# Interface mutations in a minibinder against the exodeoxyribonuclease 7 small subunit

The target is the exodeoxyribonuclease 7 small subunit from Rhodobacter.

Target sequence: MDDSDISGMTFEQAMAALEQVVNQLERGEVALDQSVRLSERGAKLKERCAMLLKEAEERVEKILLGEGGVPAGTVAVEGL

Starting minibinder sequence: MSEAEKKRQIDIYVKQAKKDVRSYYKPKLSPKQQEEADIRVQIYAKLKIERSLLKNPEKDVKTVYKEHLSDVKKFYEKLAKRYEKKNQ

Predicted starting complex, target first:
Amino acid sequence: MDDSDISGMTFEQAMAALEQVVNQLERGEVALDQSVRLSERGAKLKERCAMLLKEAEERVEKILLGEGGVPAGTVAVEGL
Amino acid sequence: MSEAEKKRQIDIYVKQAKKDVRSYYKPKLSPKQQEEADIRVQIYAKLKIERSLLKNPEKDVKTVYKEHLSDVKKFYEKLAKRYEKKNQ
């Protein structure tokens, strides 16, 4: 059980891996301990995706504020 | 809705999934088998909701849960029928 590959994944790679975890669970062919292991991997993949989206939102927010931007508030960026 | 609030609502609906599938299909399982089935349903439901929210971050958790409830019920029924066959 080695999830060390996750830290290097792009968003698309992490999403695809998460889909594979869900598909394996959905088939129902795995034992309980395998289901728990897949849950742990799925949680890490979800957090990787969320982290990458947050990083992208922060970069876009920085662009929207611009150089010395108006301090009227922050514009929230929705992830895609 | 904040990310903390989304996480809280996901936990609520994951627990609700256990209740909803048990109302939907009532298998003859041992207490140990029922506990295992409950765990697997909650794992499945949680990951389905989380993946769906990553794809559609504008949707609220309740809407996503309702969209996936049929799949969660079918998953539980299939799983429970496997346990019942082992009891024969």

All structures and changes in binding described here come from computation, not from measurement.

## The interface around target Gly28 and Glu26

The first variant carries the binder mutation Arg82→Glu, and its predicted binding is about that of the starting design. Arg82, on the binder's third helix, hydrogen bonds to the backbone of target Gly28, whereas glutamate only grazes Gly28 and Glu29 in that loop. A salt bridge appears between binder Lys48 and target Glu26, perhaps offsetting the loss. The mutation is not kept.

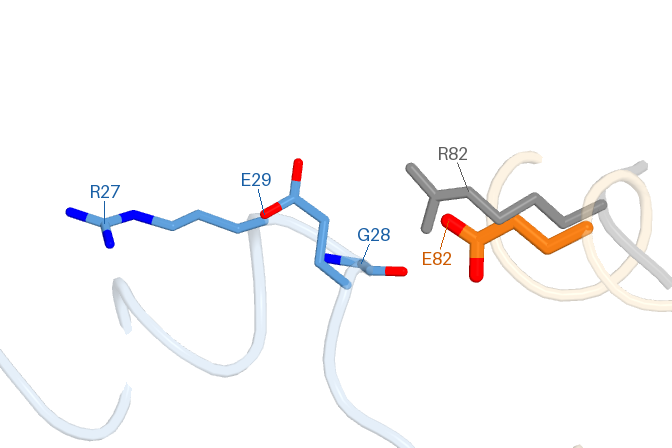
Arg82→Glu beside target Arg27, Gly28 and Glu29, with the old side chain in gray, the new one in orange and target residues in blue. In every panel, a dashed line is a polar contact in that particular model; the text counts only contacts that most of the models share.

With Tyr44→Asp, on the binder's second helix, computed binding goes down sharply. Tyrosine lies against target Glu26 and hydrogen bonds to it, but aspartate holds no lasting contact, and binder Ile43 loses target Val36. The Lys48 salt bridge appears here too, yet it seems insufficient to make up for replacing a ring with a short acid near a glutamate.

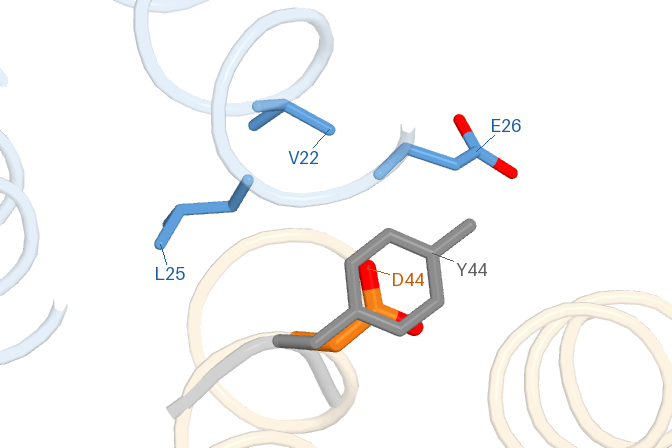
Tyr44→Asp near target Val22, Leu25 and Glu26.

## The helical surface around target Met15, Val22 and Lys46

Arg51→Tyr, further along the second helix, is expected to enhance affinity. Arginine rests against target Leu18, Glu19 and Val22; tyrosine keeps the first two and exchanges Val22 for Met15. Binder Lys48 also leaves Val22 and pairs with target Glu26. An aromatic ring plausibly suits this largely nonpolar patch better than a charged group does. This variant becomes the best design so far.

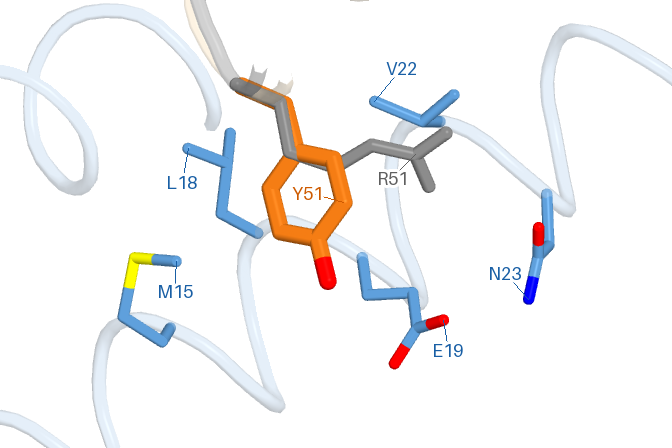
Arg51→Tyr among target Met15, Leu18, Glu19 and Val22.

Predicted binding is much weaker when Glu50→Tyr is added to that design. Binder Glu50 sits against target Lys46, and with tyrosine in its place the binder cannot be positioned reliably. An acid beside the lysine may provide favorable electrostatics, although no salt bridge is modelled between them.

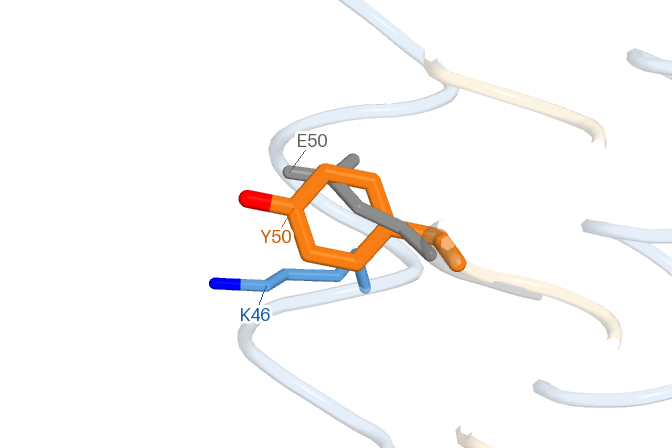
Glu50→Tyr near target Lys46, with the variant superimposed on the earlier design's pose.

Lys55→Arg leaves computed binding essentially unchanged. Both binder side chains touch target Met15, and both offer a flexible hydrocarbon stem ending in a positive charge, which may be why they appear interchangeable. The best design so far retains lysine.

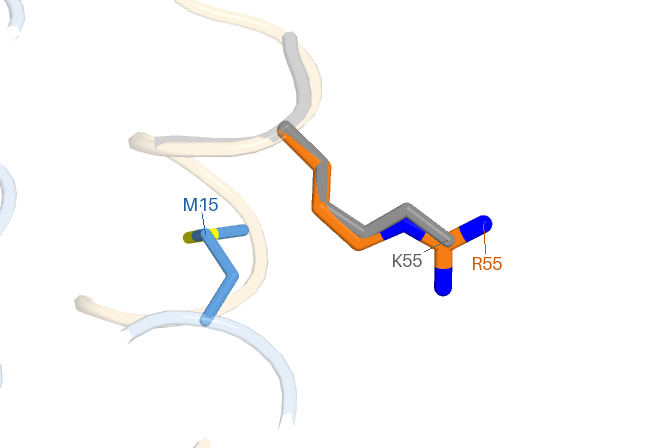
Lys55→Arg next to target Met15.

The mutation Lys48→Thr is expected to reduce affinity greatly. The salt bridge to target Glu26 disappears, and the short threonine scarcely reaches target Val22. Binder Tyr44 also loses its hydrogen bond to Glu26. Binder Asp71 no longer lies close to that like-charged glutamate, but any relief of repulsion is apparently outweighed by the lost polar interactions.

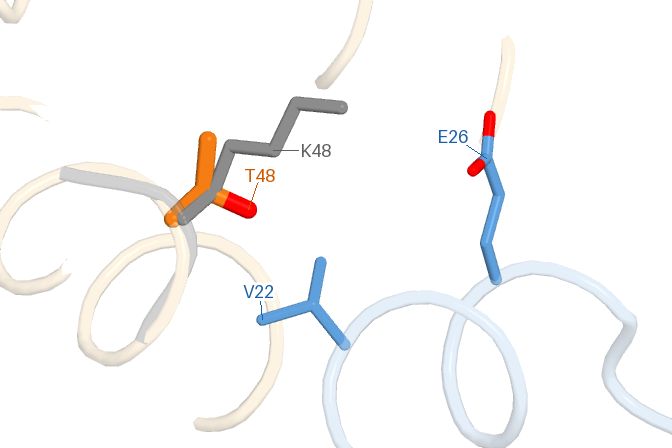
Lys48→Thr with target Val22 and Glu26.

## Positions facing target Leu32 and Leu25

Computed binding goes down steeply with Glu36→Met. Glu36, early in the binder's second helix, lies against target Leu32, so a nonpolar replacement might seem a natural match. The variant, however, has no dependable binding mode, and the original contact does not explain why.

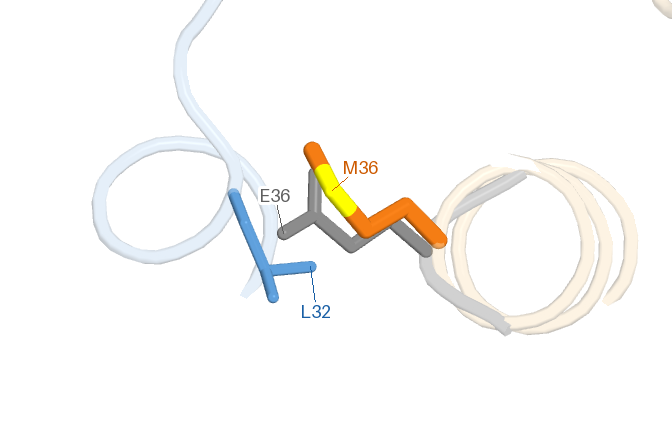
Glu36→Met beside target Leu32.

Reversing the charge with Glu36→Lys also makes predicted binding far weaker than in the best design so far. Lysine could in principle lay its methylene groups against target Leu32 as glutamate does, but the arrangement of the complex is again uncertain. The result suggests that a long side chain is not enough here.

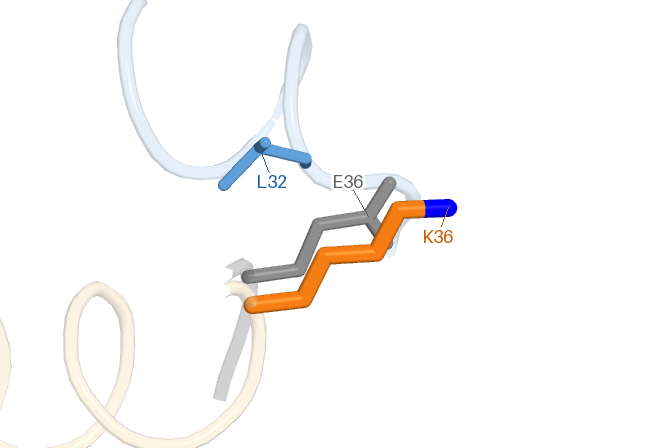
Glu36→Lys beside target Leu32.

For Glu36→Asp, predicted binding holds about steady, and glutamate is retained. Aspartate still contacts target Leu32 despite being one methylene shorter. Together with the methionine and lysine variants, this suggests that negative charge matters more than length, although no charged target partner is evident.

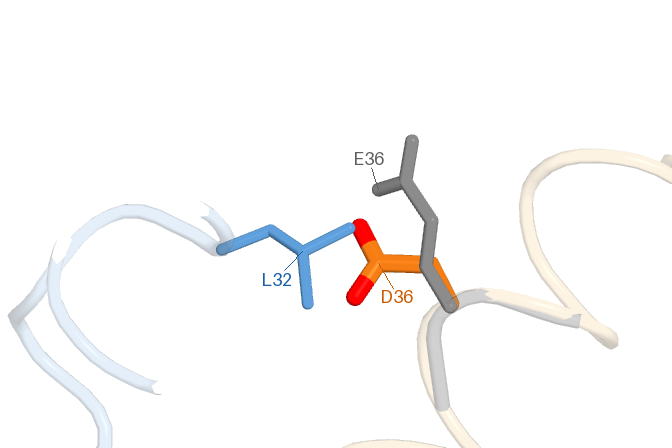
Glu36→Asp beside target Leu32.

Tyr44→Trp gives weaker predicted binding. In the best design so far, Tyr44 covers target Leu25 and Glu26 and hydrogen bonds to the latter. Tryptophan covers the same residues but bonds to the backbone of target Val22 instead. Binder Lys48 loses its salt bridge and binder Ile43 loses target Ser35, so the larger ring may disturb its neighbors, even though binder Asp71 is no longer close to Glu26.

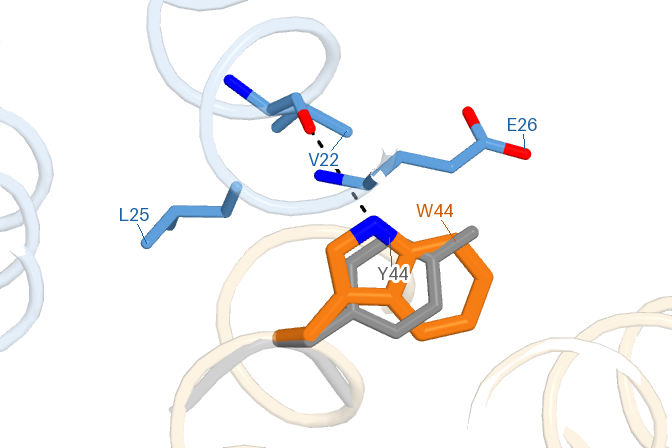
Tyr44→Trp with target Val22, Leu25 and Glu26.

A large reduction in affinity is expected from Glu36→Arg. Where glutamate gives a defined contact with target Leu32, arginine leaves the binder without a trustworthy placement. Both basic residues thus behave like neutral methionine, consistent with a preference for an acid at this position.

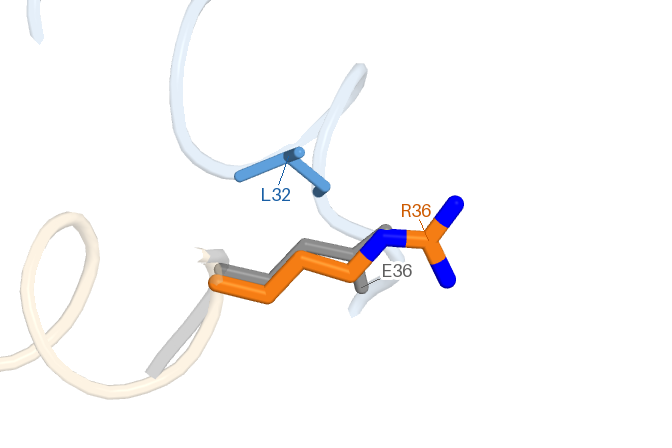
Glu36→Arg beside target Leu32.

Computed binding goes down with Tyr44→Pro. Proline still meets target Leu25 and Glu26, but it cannot donate a hydrogen bond and tends to distort helices. Contacts shift widely, as such a distortion might cause: binder Arg40, Ile43 and Leu54 lose target Leu32, Val36 and Lys46, respectively. Meanwhile binder Leu47 and Lys48 gain target Val22, and binder Arg82 gains target Glu29.

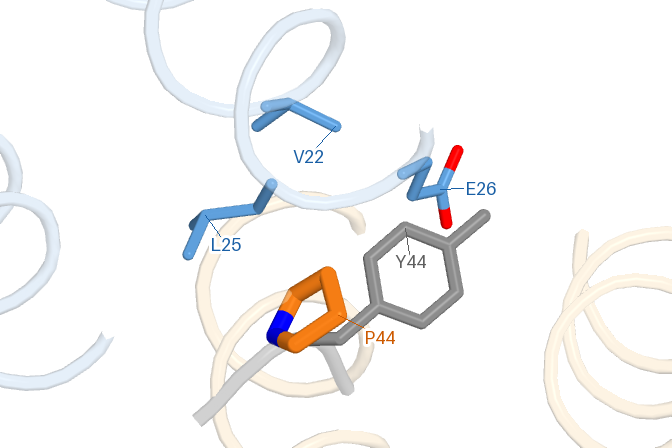
Tyr44→Pro with target Val22, Leu25 and Glu26.

## The patch around target Cys49

Shortening a second-helix side chain through Leu54→Val makes predicted binding much weaker. Leucine spans target Met15, Lys46 and Cys49; valine keeps Met15 and Cys49 but trades Lys46 for Phe11. Binder Leu47 gains target Leu25, while binder Lys48 gives up its salt bridge for contact with target Val22. The smaller, β-branched residue may cause the helix to seat differently. Leucine stays.

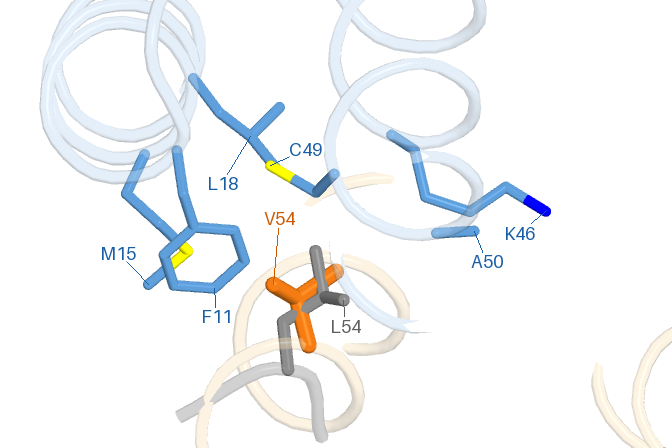
Leu54→Val among target Phe11, Met15, Lys46 and Cys49.

## The target loop and its flanking helices

Computed binding goes up with Arg40→His. Arginine, on the binder's second helix, hydrogen bonds to the backbone of target loop residues Gly28 and Val30 and touches Leu32. Histidine nestles against Val30 and Leu32 and hydrogen bonds to target Ser35. On the third helix, binder Phe75 gains target Leu25 and Gly28, Arg82 gains target Glu29, and Asp71 is no longer near target Glu26. The compact ring may allow a closer fit around the loop. His40 joins Tyr51 in the best design so far.

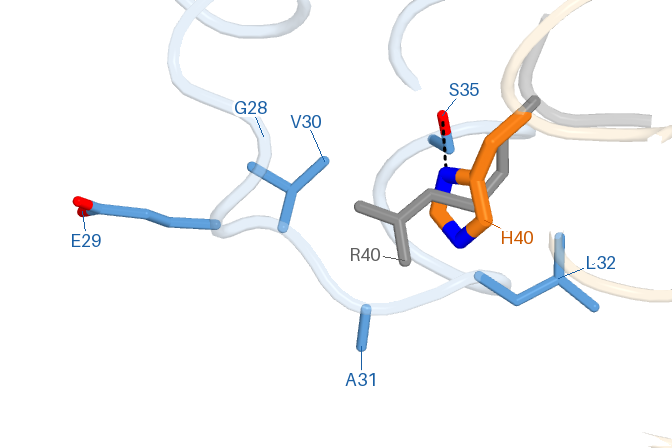
Arg40→His with target Gly28, Val30, Leu32 and Ser35.

In this new background, Glu50→Ile is expected to reduce affinity severely. The glutamate that lies against target Lys46 is gone, and no reliable complex emerges from which to read new contacts. Aromatic and aliphatic replacements fare alike, pointing to loss of the acid as a possible common cause.

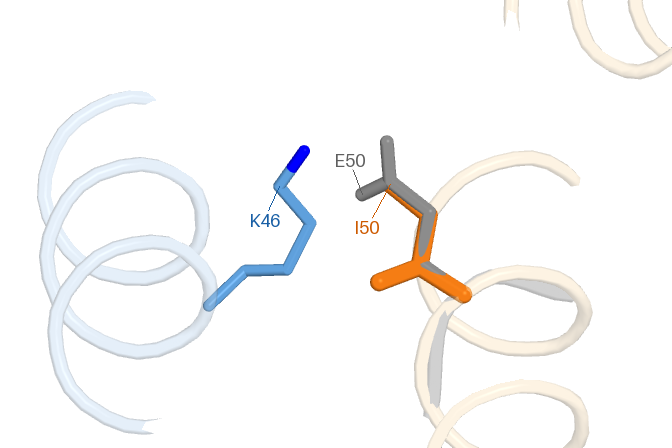
Glu50→Ile near target Lys46, with the variant overlaid on the earlier design's pose.

Predicted binding is far weaker for Tyr44→Asn. Asparagine preserves a hydrogen bond to target Glu26 but gives up the ring's packing against Leu25 and Glu26, and binder Phe75 also loses target Leu25. Because asparagine is neutral, charge repulsion is probably not the whole explanation for the earlier aspartate result; both residues lack nonpolar surface.

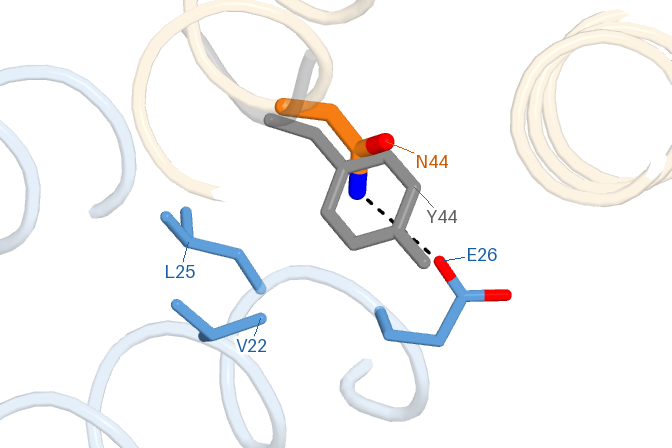
Tyr44→Asn with target Val22, Leu25 and Glu26.

Tyr44→Phe makes little difference to computed binding. Phenylalanine maintains the packing against target Leu25 and Glu26 without the hydrogen bond, and binder Asp71 is again close to Glu26. Read alongside the asparagine variant, this implies that the ring contributes more than the hydroxyl. The best design so far keeps tyrosine.

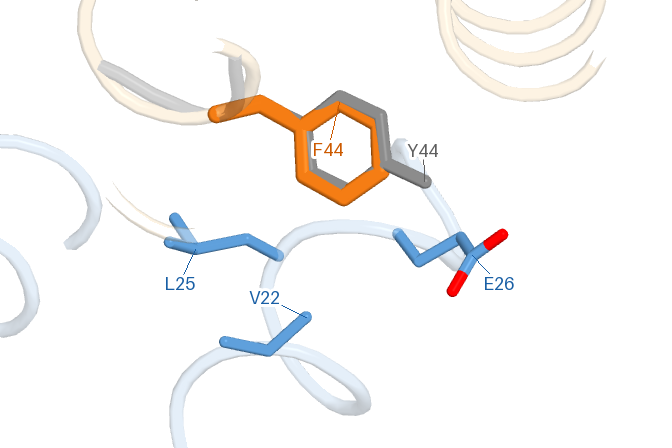
Tyr44→Phe with target Val22, Leu25 and Glu26.

With His40→Ile, predicted binding is weaker. Isoleucine touches target Leu32 and Ser35 but loses Val30 and cannot hydrogen bond to the serine through its side chain. Binder Ile43 and Phe75 lose target Leu25 and Gly28, respectively, while binder Lys48 gains target Val22. Both arginine and histidine form hydrogen bonds here, so nonpolar packing alone seems a poorer match for this site.

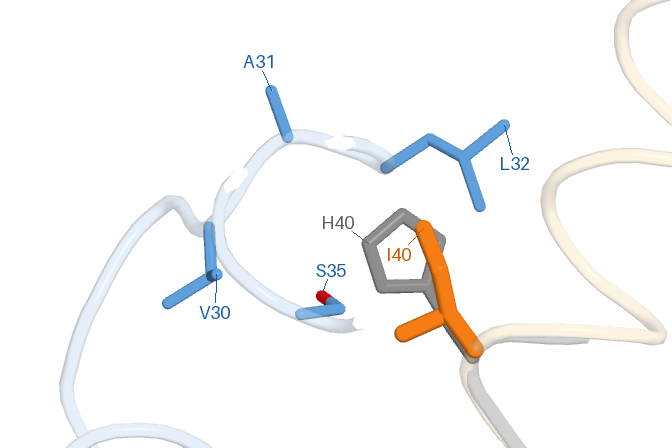
His40→Ile with target Val30, Ala31, Leu32 and Ser35.

## The interface as a whole

The best design overall combines Arg51→Tyr and Arg40→His. Its predicted binding is much stronger than that of the starting design, and its interface is modelled with confidence.

Final sequence: MSEAEKKRQIDIYVKQAKKDVRSYYKPKLSPKQQEEADIHVQIYAKLKIEYSLLKNPEKDVKTVYKEHLSDVKKFYEKLAKRYEKKNQ

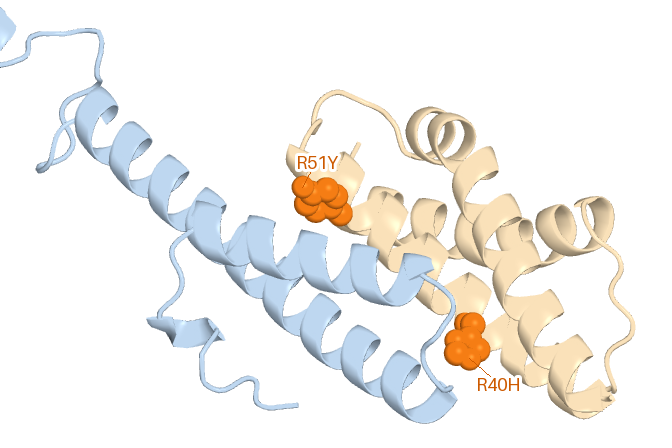
The final complex, with the target in pale blue, the binder in pale orange and side chains that differ from the start as orange spheres.

The predictions favor a binder whose second helix lays nonpolar side chains along the target's helices. Position 44 is best served by tyrosine or phenylalanine against target Leu25 and Glu26, position 51 by tyrosine against target Met15, Leu18 and Glu19, and position 54 by leucine reaching target Met15, Lys46 and Cys49. Binder Ile39, Ile43, Leu47 and Phe75 extend this surface, and Lys78 bonds to the backbone of target Glu26, although these positions are untested.

Among polar residues, the predictions favor histidine at 40 to bond with target Ser35, lysine at 48 to pair with target Glu26, glutamate at 50 beside target Lys46, and either acid at 36. Positions 55 and 82 each tolerate the one substitution tried. For predicted affinity, the changes to avoid are removing the acid at 36 or 50, shortening Lys48 or Leu54, placing isoleucine at 40, and replacing the ring at 44 with a small polar residue, proline or the bulkier tryptophan.